# Minibinder variants against a Nocardioides VapC toxin

The target is a type II toxin-antitoxin system VapC family toxin from Nocardioides.

Target sequence: MILVDTSVWIEHLRRTGSRAHREFRDLASRDPGAIAICEPIAMELLAGPTDPHIVRRIEDQLGTLEDLAIDAAQDFRAAAALGRAVRRGGQTVRSLSDCLIAAIAMRHDTTVWHCDEDYVRIAAVTDLRHRDLRSGP

Starting binder sequence: NKTREAFAAQSPRIEAIAEELAKDYPPELPPADELRRLIDGVVDVVNADEELRENVSEKQLRTFLYMFAA

Here is the predicted structure of the unmutated complex.
Amino acid sequence: MILVDTSVWIEHLRRTGSRAHREFRDLASRDPGAIAICEPIAMELLAGPTDPHIVRRIEDQLGTLEDLAIDAAQDFRAAAALGRAVRRGGQTVRSLSDCLIAAIAMRHDTTVWHCDEDYVRIAAVTDLRHRDLRSGP
Amino acid sequence: NKTREAFAAQSPRIEAIAEELAKDYPPELPPADELRRLIDGVVDVVNADEELRENVSEKQLRTFLYMFAA
């Protein structure tokens, strides 16, 4: 299972031709059953468009994916702990949402595909498995 | 995984079926209900083909088609 972060979804939805766009399309063509979603990512994707027809199309697309269930008793506190761990390591995260996504991914034993430095920083201090699809440094 | 590799071998055929059925739709962005009907039509064609049906799950197919349509 691969949890595809909002940053990769945006490359796909914008059809940018970036590495993230190409790798995500390739994954969907070879192994669509491996694509996972979680509620924080869905929230970010559904919050962007204002046209209800576009929102509904995104809803339909996300509804086909494997859902990694959030656990409110564990994941929010784990996300807070991730934020603290990154600060103890000398860095910061830009988004606590990324910490929540990382906590969900680790509890479900899934790899995160992303274009976001936050996951690199989280992975530096945890066992988060991830694939950085940004163009080189 | 054998199911993953079986789907990958069939995705070009599935794209061709989707393109043929999409000829009856405007080239613009279809409404959500029309897209769902097109995708249901592709699922029906796949289910009628013995080779495709044996190598492609409905969940894989719907995920792929929504990705292809975007």
């Amino acid at each position: 299972m691969i949890l595809v972060d909002t940053s990769v979804w945006i490359e796909h939805l914008r059809r940018t031709g970036s590495r993230a766009h190409r790798e995500f399309r390739d994954l969907a063509s070879r192994d669509p059953g491996a694509i996972a979603i979680c509620e924080p990512i869905a929230m970010e994707l559904l919050a962007g468009p204002t046209d209800p027809h576009i929102v509904r199309r995104i809803e339909d697309q996300l509804g086909t994916l494997e859902d990694l269930a959030i656990d409110a008793a564990q994941d929010f506190r784990a996300a807070a702990a991730l934020g603290r761990a990154v600060r103890r390591g000398g860095q910061t995260v830009r988004s606590l949402s990324d910490c929540l996504i990382a906590a969900i991914a680790m509890r479900h034993d899934t790899t995160v595909w992303h274009c976001d430095e936050d996951y690199v920083r989280i992975a530096a201090v945890t066992d988060l498995r991830h694939r950085d699809l940004r163009s080189g440094p | 995984n054998k199911t993953r590799e079986a789907f990958a071998a069939q995705s070009p055929r599935i794209e061709a079926i989707a393109e043929e059925l999409a000829k009856d739709y405007p080239p613009e962005l279809p409404p959500a209900d029309e897209l769902r009907r097109l995708i249901d039509g592709v699922v029906d064609v796949v289910n009628a083909d013995e080779e495709l049906r044996e190598n492609v799950s409905e969940k894989q197919l719907r995920t792929f088609l929504y990705m292809f349509a975007a």

All structures and binding outcomes here are computational predictions, and none has been measured.

## Leu29Glu and Thr63His

The starting binder is the first reference, the best design so far on which replacements are made. Its Leu29 rests against target Arg57, while Thr63 touches target Pro32 and hydrogen-bonds to Thr64.

The calculation strongly disfavors the pair and yields no reliable complex. Histidine may be too large for threonine's close-fitting site, though the two effects cannot be separated.

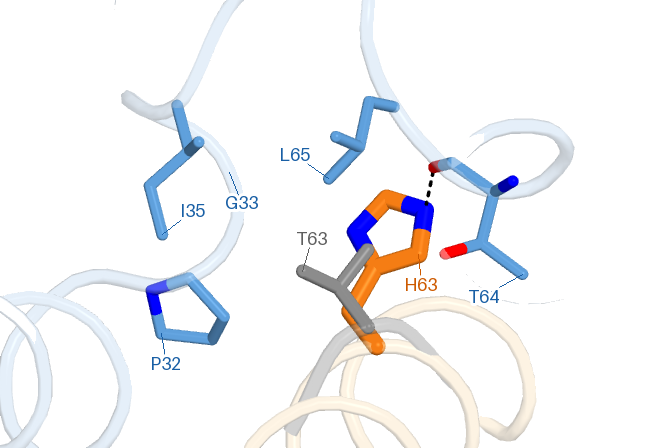
Thr63His near target Pro32 and Thr64, with the old side chain gray, the new one orange and target residues blue. The close-ups each come from a single predicted structure, whose polar contacts are dashed; a bond that most other predictions lack is treated as absent in the text.

## Leu29Trp, Leu35Thr, Arg62Leu and Ala70Asn

Binder Leu29 and, marginally, Leu35 touch target Arg57. Arg62 lies against target Thr64, and the Ala70 backbone hydrogen-bonds to target Arg15.

This design is strongly disfavored against the reference. Its placement is uncertain, so contacts cannot show which replacement is responsible.

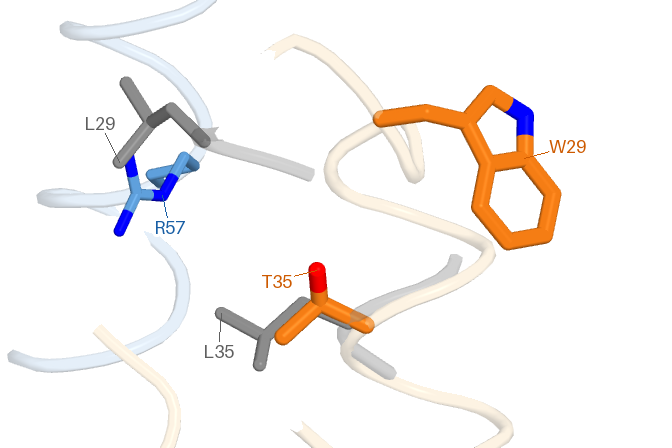
Leu29Trp and Leu35Thr near target Arg57, overlaid on the reference pose.

## Phe7Asp and Ala8Glu

In the binder's first helix, Phe7 contacts target Pro32 and Ala8 contacts target Arg30.

The replacements are heavily disfavored, and no dependable binding mode emerges. Losing the aromatic surface against proline may cost more than acidic side chains could gain near Arg30.

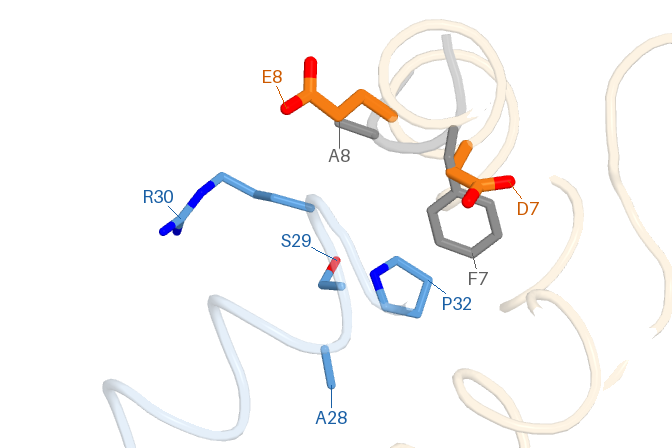
Phe7Asp and Ala8Glu beside target Ser29, Arg30 and Pro32.

## Lys59Met and Thr63Tyr

Binder Lys59 forms a salt bridge with target Glu66, and Thr63 engages target Pro32 and Thr64.

The reference is favored by a wide margin, and the variant cannot be placed reliably. Methionine cannot form the salt bridge, and a ring at position 63 may again crowd the site.

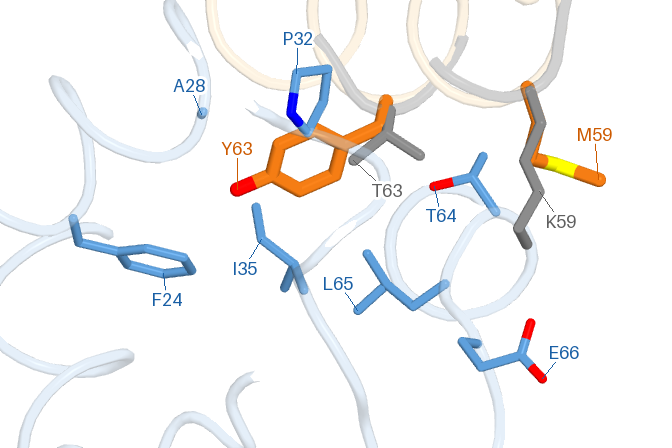
Thr63Tyr and Lys59Met overlaid on the reference pose, near target Pro32, Thr64 and Glu66.

## Arg4Met, Phe64Tyr, Tyr66Phe and Ala70Gly

Binder Arg4 touches target Asp31, Phe64 touches target Ser29, and Tyr66 lies across target Asp60, Gln61 and Thr64. The Ala70 backbone bonds to target Arg15.

The calculation disfavors this design. Without a trustworthy complex, the cause remains open.

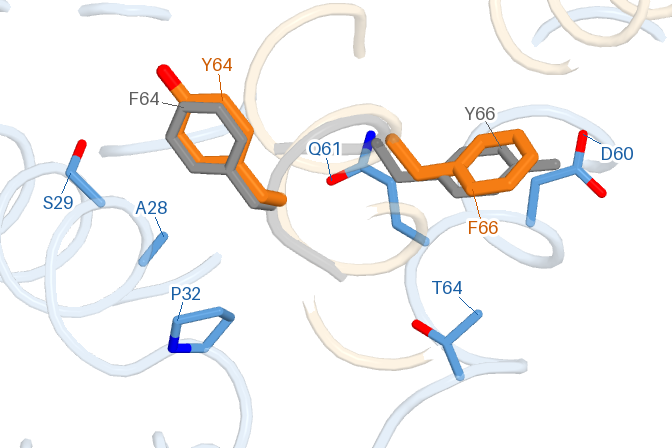
Tyr66Phe and Phe64Tyr with target Ser29, Asp60, Gln61 and Thr64.

## Arg4Ala and Met67Ile

Binder Arg4 meets target Asp31, while Met67 reaches among target Trp9, His12, Phe24 and Ala28.

This design is favored and becomes the reference. Ala4 still touches Asp31, and Ile67 contacts just Phe24 and Ala28. Contacts alone do not explain the gain; less flexible side chains may lose less freedom on binding.

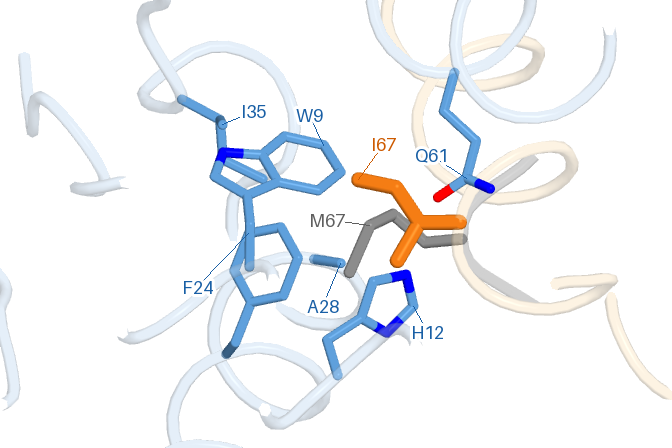
Met67Ile among target Trp9, His12, Phe24 and Ala28.

## Pro30Tyr, Arg36Ile, Gln60Val and Arg62His

The backbone of binder Pro30 bonds to target Arg57. Arg36 makes a salt bridge with target Asp60 but sits near the like-charged Arg56. Binder Gln60 touches target Pro32, and Arg62 grazes target Thr64.

The set is strongly disfavored, with no credible docked arrangement. Removing polar side chains and a loop-stiffening proline together may be too disruptive.

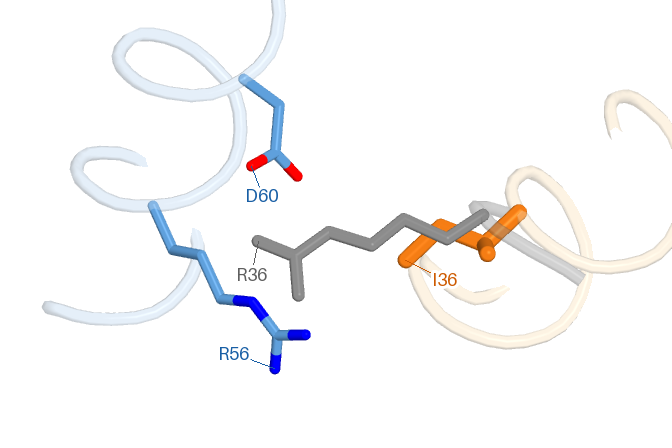
Arg36Ile near target Arg56 and Asp60.

## Ala32Tyr and Phe68His

Binder Ala32 sits against target Arg56, and Phe68 against target Arg25 and Ser29.

The calculation is about neutral, and the reference stays. Tyr32 extends to target Arg57 and hydrogen-bonds to Asp60, while His68 hydrogen-bonds to target Arg25 and Ser29. Binder Lys59 loses its bond to the target Thr64 backbone. The new bonds may only repay that loss and the cost of displacing water.

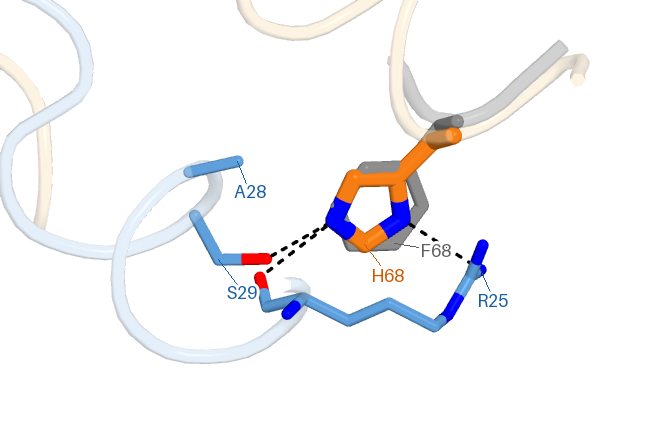
Phe68His beside target Arg25, Ala28 and Ser29.

## Pro30Trp, Pro31Phe, Arg62Asn and Phe68Gln

Binder Pro30 bonds through its backbone to target Arg57, which Pro31 only brushes. Arg62 grazes target Thr64, and Phe68 leans on target Arg25 and Ser29.

This combination is disfavored. Phe31 reaches target His53 and Gln68 hydrogen-bonds to Arg25 and Ser29, but Arg57 loses both the backbone bond and its packing with binder Leu29. Removing both prolines plausibly unsettles the loop.

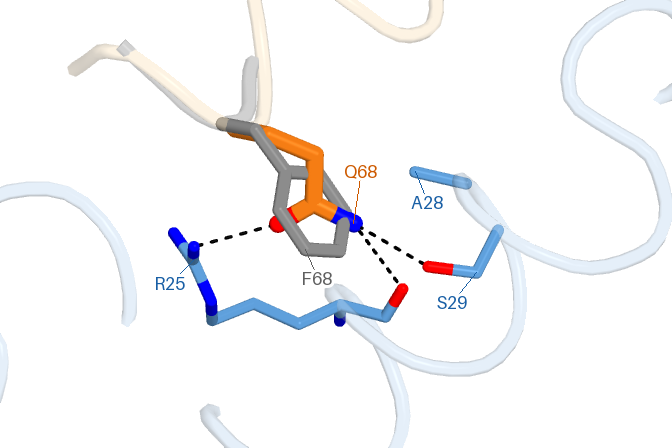
Phe68Gln beside target Arg25, Ala28 and Ser29.

## Pro30Leu and Ala70Asn

Both binder residues make backbone hydrogen bonds, Pro30 to target Arg57 and Ala70 to target Arg15.

The calculation favors the pair, which is carried into the reference. Both bonds persist, and Asn70 also nestles against target His12 and Leu13, hydrogen-bonding to the His12 backbone. The amide probably anchors the binder's end, although Leu30 may contribute.

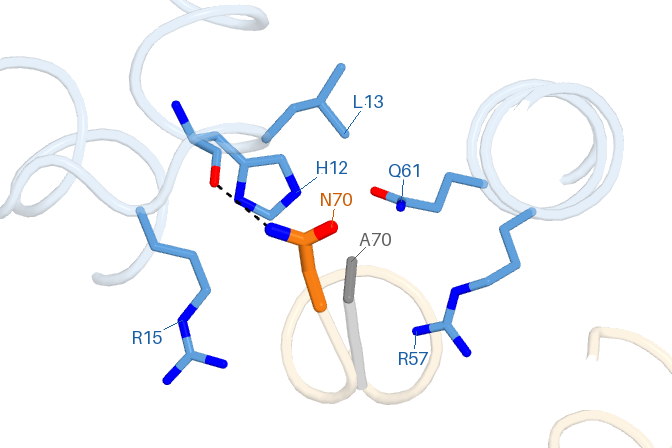
Ala70Asn near target His12, Leu13 and Arg15.

## Tyr66Glu and Phe68Tyr

Binder Tyr66 covers target Asp60, Gln61 and Thr64, and Phe68 contacts target Arg25 and Ser29.

The result is strongly disfavored. Glu66 brings negative charge beside Asp60, Tyr68 offers only a backbone bond to Arg25, and binder Asn70 moves from target His12 toward Arg57 and Gln61. Repulsion and lost aromatic packing likely outweigh a new contact between binder Glu28 and target Arg15.

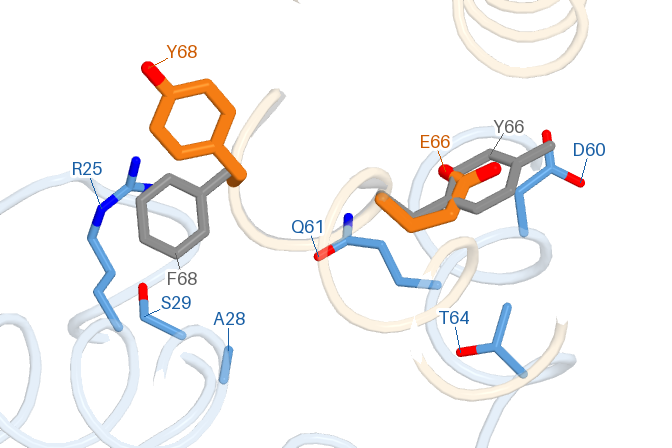
Tyr66Glu and Phe68Tyr with target Arg25, Ser29, Asp60 and Gln61.

## Ala4Thr, Leu30Phe, Arg36Lys and Phe68Arg

Binder Ala4 touches target Asp31, the Leu30 backbone bonds to target Arg57, Arg36 pairs with target Asp60, and Phe68 meets target Arg25 and Ser29.

The calculation heavily disfavors this design and cannot settle its position. Arg68 might repel Arg25, but no replacement is tested alone.

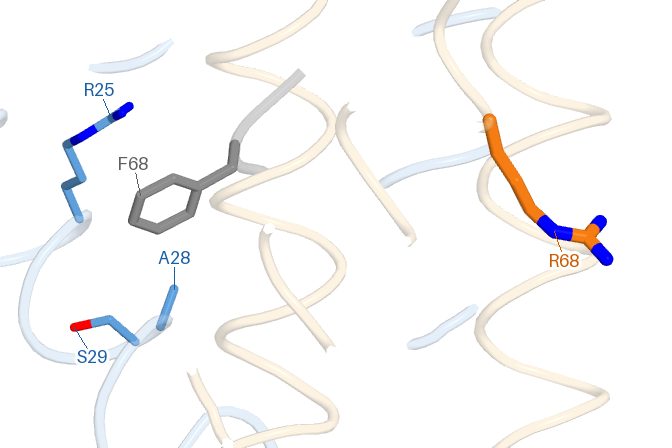
Phe68Arg overlaid on the reference pose, near target Arg25 and Ser29.

## Ala8Gly and Leu29Gln

Binder Ala8 and Leu29 lie against target Arg30 and Arg57, respectively.

Relative to the reference, the pair is disfavored. Gln29 keeps the Arg57 contact, but Gly8 only skims target Ser29 and Arg30. Glycine may cost both packing and helix stability.

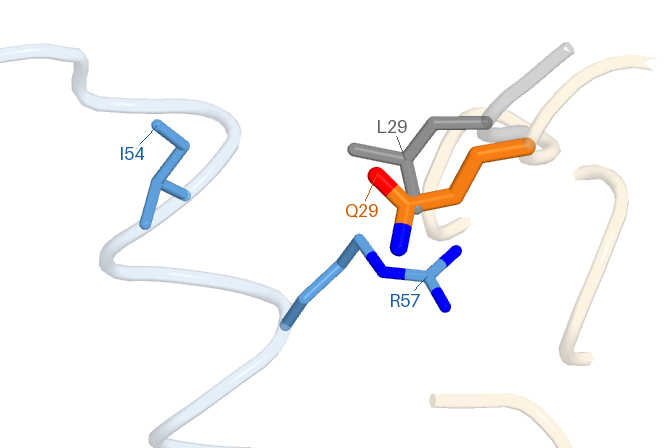
Leu29Gln near target Ile54 and Arg57.

## Arg62Ser and Ala69Lys

Binder Arg62 makes only slight contact with target Thr64, as does Ala69 with target Arg57.

These replacements are disfavored by a large margin. Ser62 remains peripheral, and Lys69 finds no stable partner. Binder Ala32 and Phe68 lose contact with target Arg56 and Ser29, respectively, and Asn70 loses its bond to target His12. Positive charge near Arg57, or serine's weaker helix preference, may shift the interface.

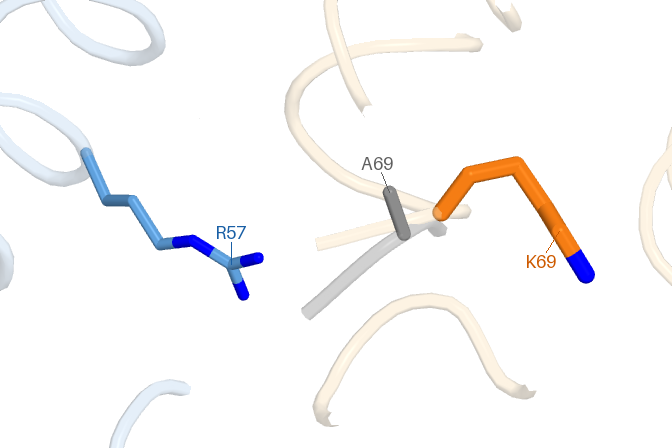
Ala69Lys near target Arg57.

## Ala8Ser, Leu29Glu, Arg36Lys and Ala69Phe

Binder Ala8 touches target Arg30, while Leu29 and, faintly, Ala69 touch target Arg57. Arg36 pairs with target Asp60 close to Arg56.

The calculation favors this design, making it the reference. Glu29 forms salt bridges with target Arg15 and Arg57, Ser8 and Phe69 keep their predecessors' contacts, and Lys36 disengages. Binder Ile67 and Phe68 gain backbone bonds to target Arg25, though Phe68 loses its packing. Charge pairing plausibly helps, which suggests that Thr63His was the burden when it accompanied Leu29Glu.

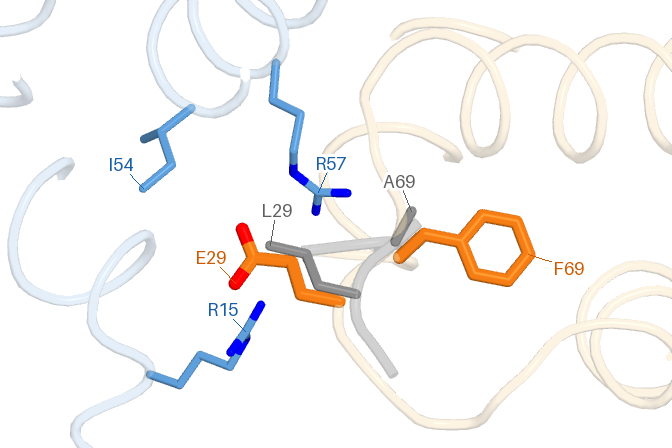
Leu29Glu and Ala69Phe with target Arg15, Ile54 and Arg57.

## Glu29Leu and Gln60Leu

Binder Glu29 bridges target Arg15 and Arg57, and Gln60 rests on target Pro32.

Neither design is clearly favored, so the reference stands. Leu29 and Leu60 retain packing with Arg57 and Pro32. Binder Phe69 gains a backbone bond to Arg57, while Ala32 loses touch with it. Either the salt bridges add little, or the other changes offset their loss.

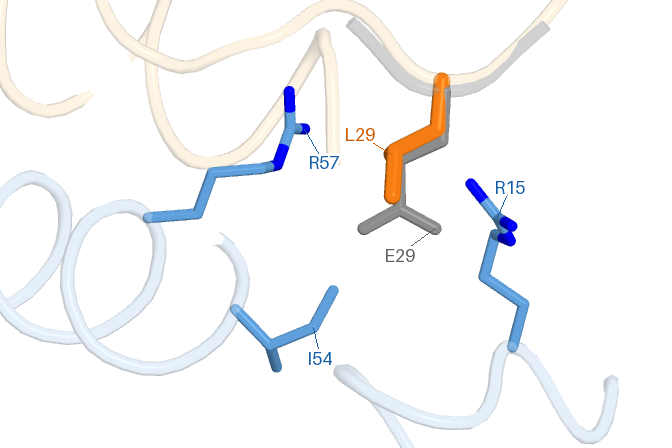
Glu29Leu near target Arg15, Ile54 and Arg57.

## Ala4Ile, Leu30Phe, Leu35Lys and Asn70Met

Binder Ala4 touches target Asp31. The Leu30 backbone bonds to target Arg57, which Leu35 brushes, and Asn70 hydrogen-bonds to target His12, Arg15 and Gln61.

The calculation strongly disfavors the set. Ile4 keeps its contact, but Phe30 disengages, Lys35 puts positive charge near Arg57, and Met70 packs without side-chain hydrogen bonds. Binder Glu29 loses its Arg15 bridge and Ser8 its contact with target Arg30, although Lys59 regains target Glu66. Repulsion and lost hydrogen bonds are plausible causes.

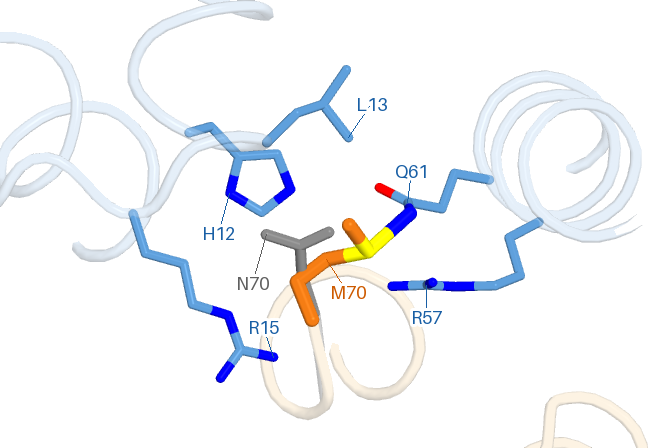
Asn70Met among target His12, Leu13, Arg15 and Gln61.

## The final design and the target's preferences

The best design carries Arg4Ala, Ala8Ser, Leu29Glu, Pro30Leu, Arg36Lys, Met67Ile, Ala69Phe and Ala70Asn. It is strongly favored over the start, and its interface is predicted with confidence.

Final sequence: NKTAEAFSAQSPRIEAIAEELAKDYPPEELPADELKRLIDGVVDVVNADEELRENVSEKQLRTFLYIFFN

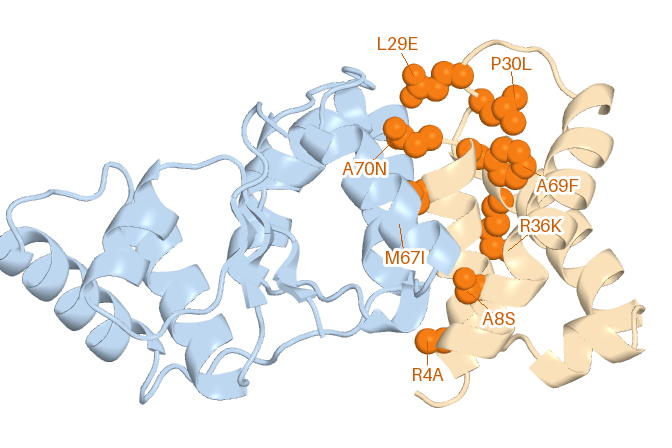
The final complex, with the target pale blue, the binder pale orange and side chains that differ from the start as orange spheres.

The binder's fourth helix and tail carry much of the modelled interface. The predictions favor designs with a small hydrogen-bonding threonine at 63 against target Pro32 and Thr64, an aromatic ring at 66 over target Asp60 and Gln61, a branched hydrophobic residue at 67 against target Phe24 and Ala28, and an amide at 70 beside target His12. They also retain binder Phe7 and Phe64 around target Ser29 and Pro32.

Facing target Arg57, binder position 29 accepts glutamate or leucine, and favored designs keep the backbone bond from position 30. The predictions argue against aromatic rings at 30 or 63, acids at 7 or 66, glycine at 8, and positive charge at 35, 68 or 69 near the target's arginines. Each of these preferences is inferred from replacements made in combination.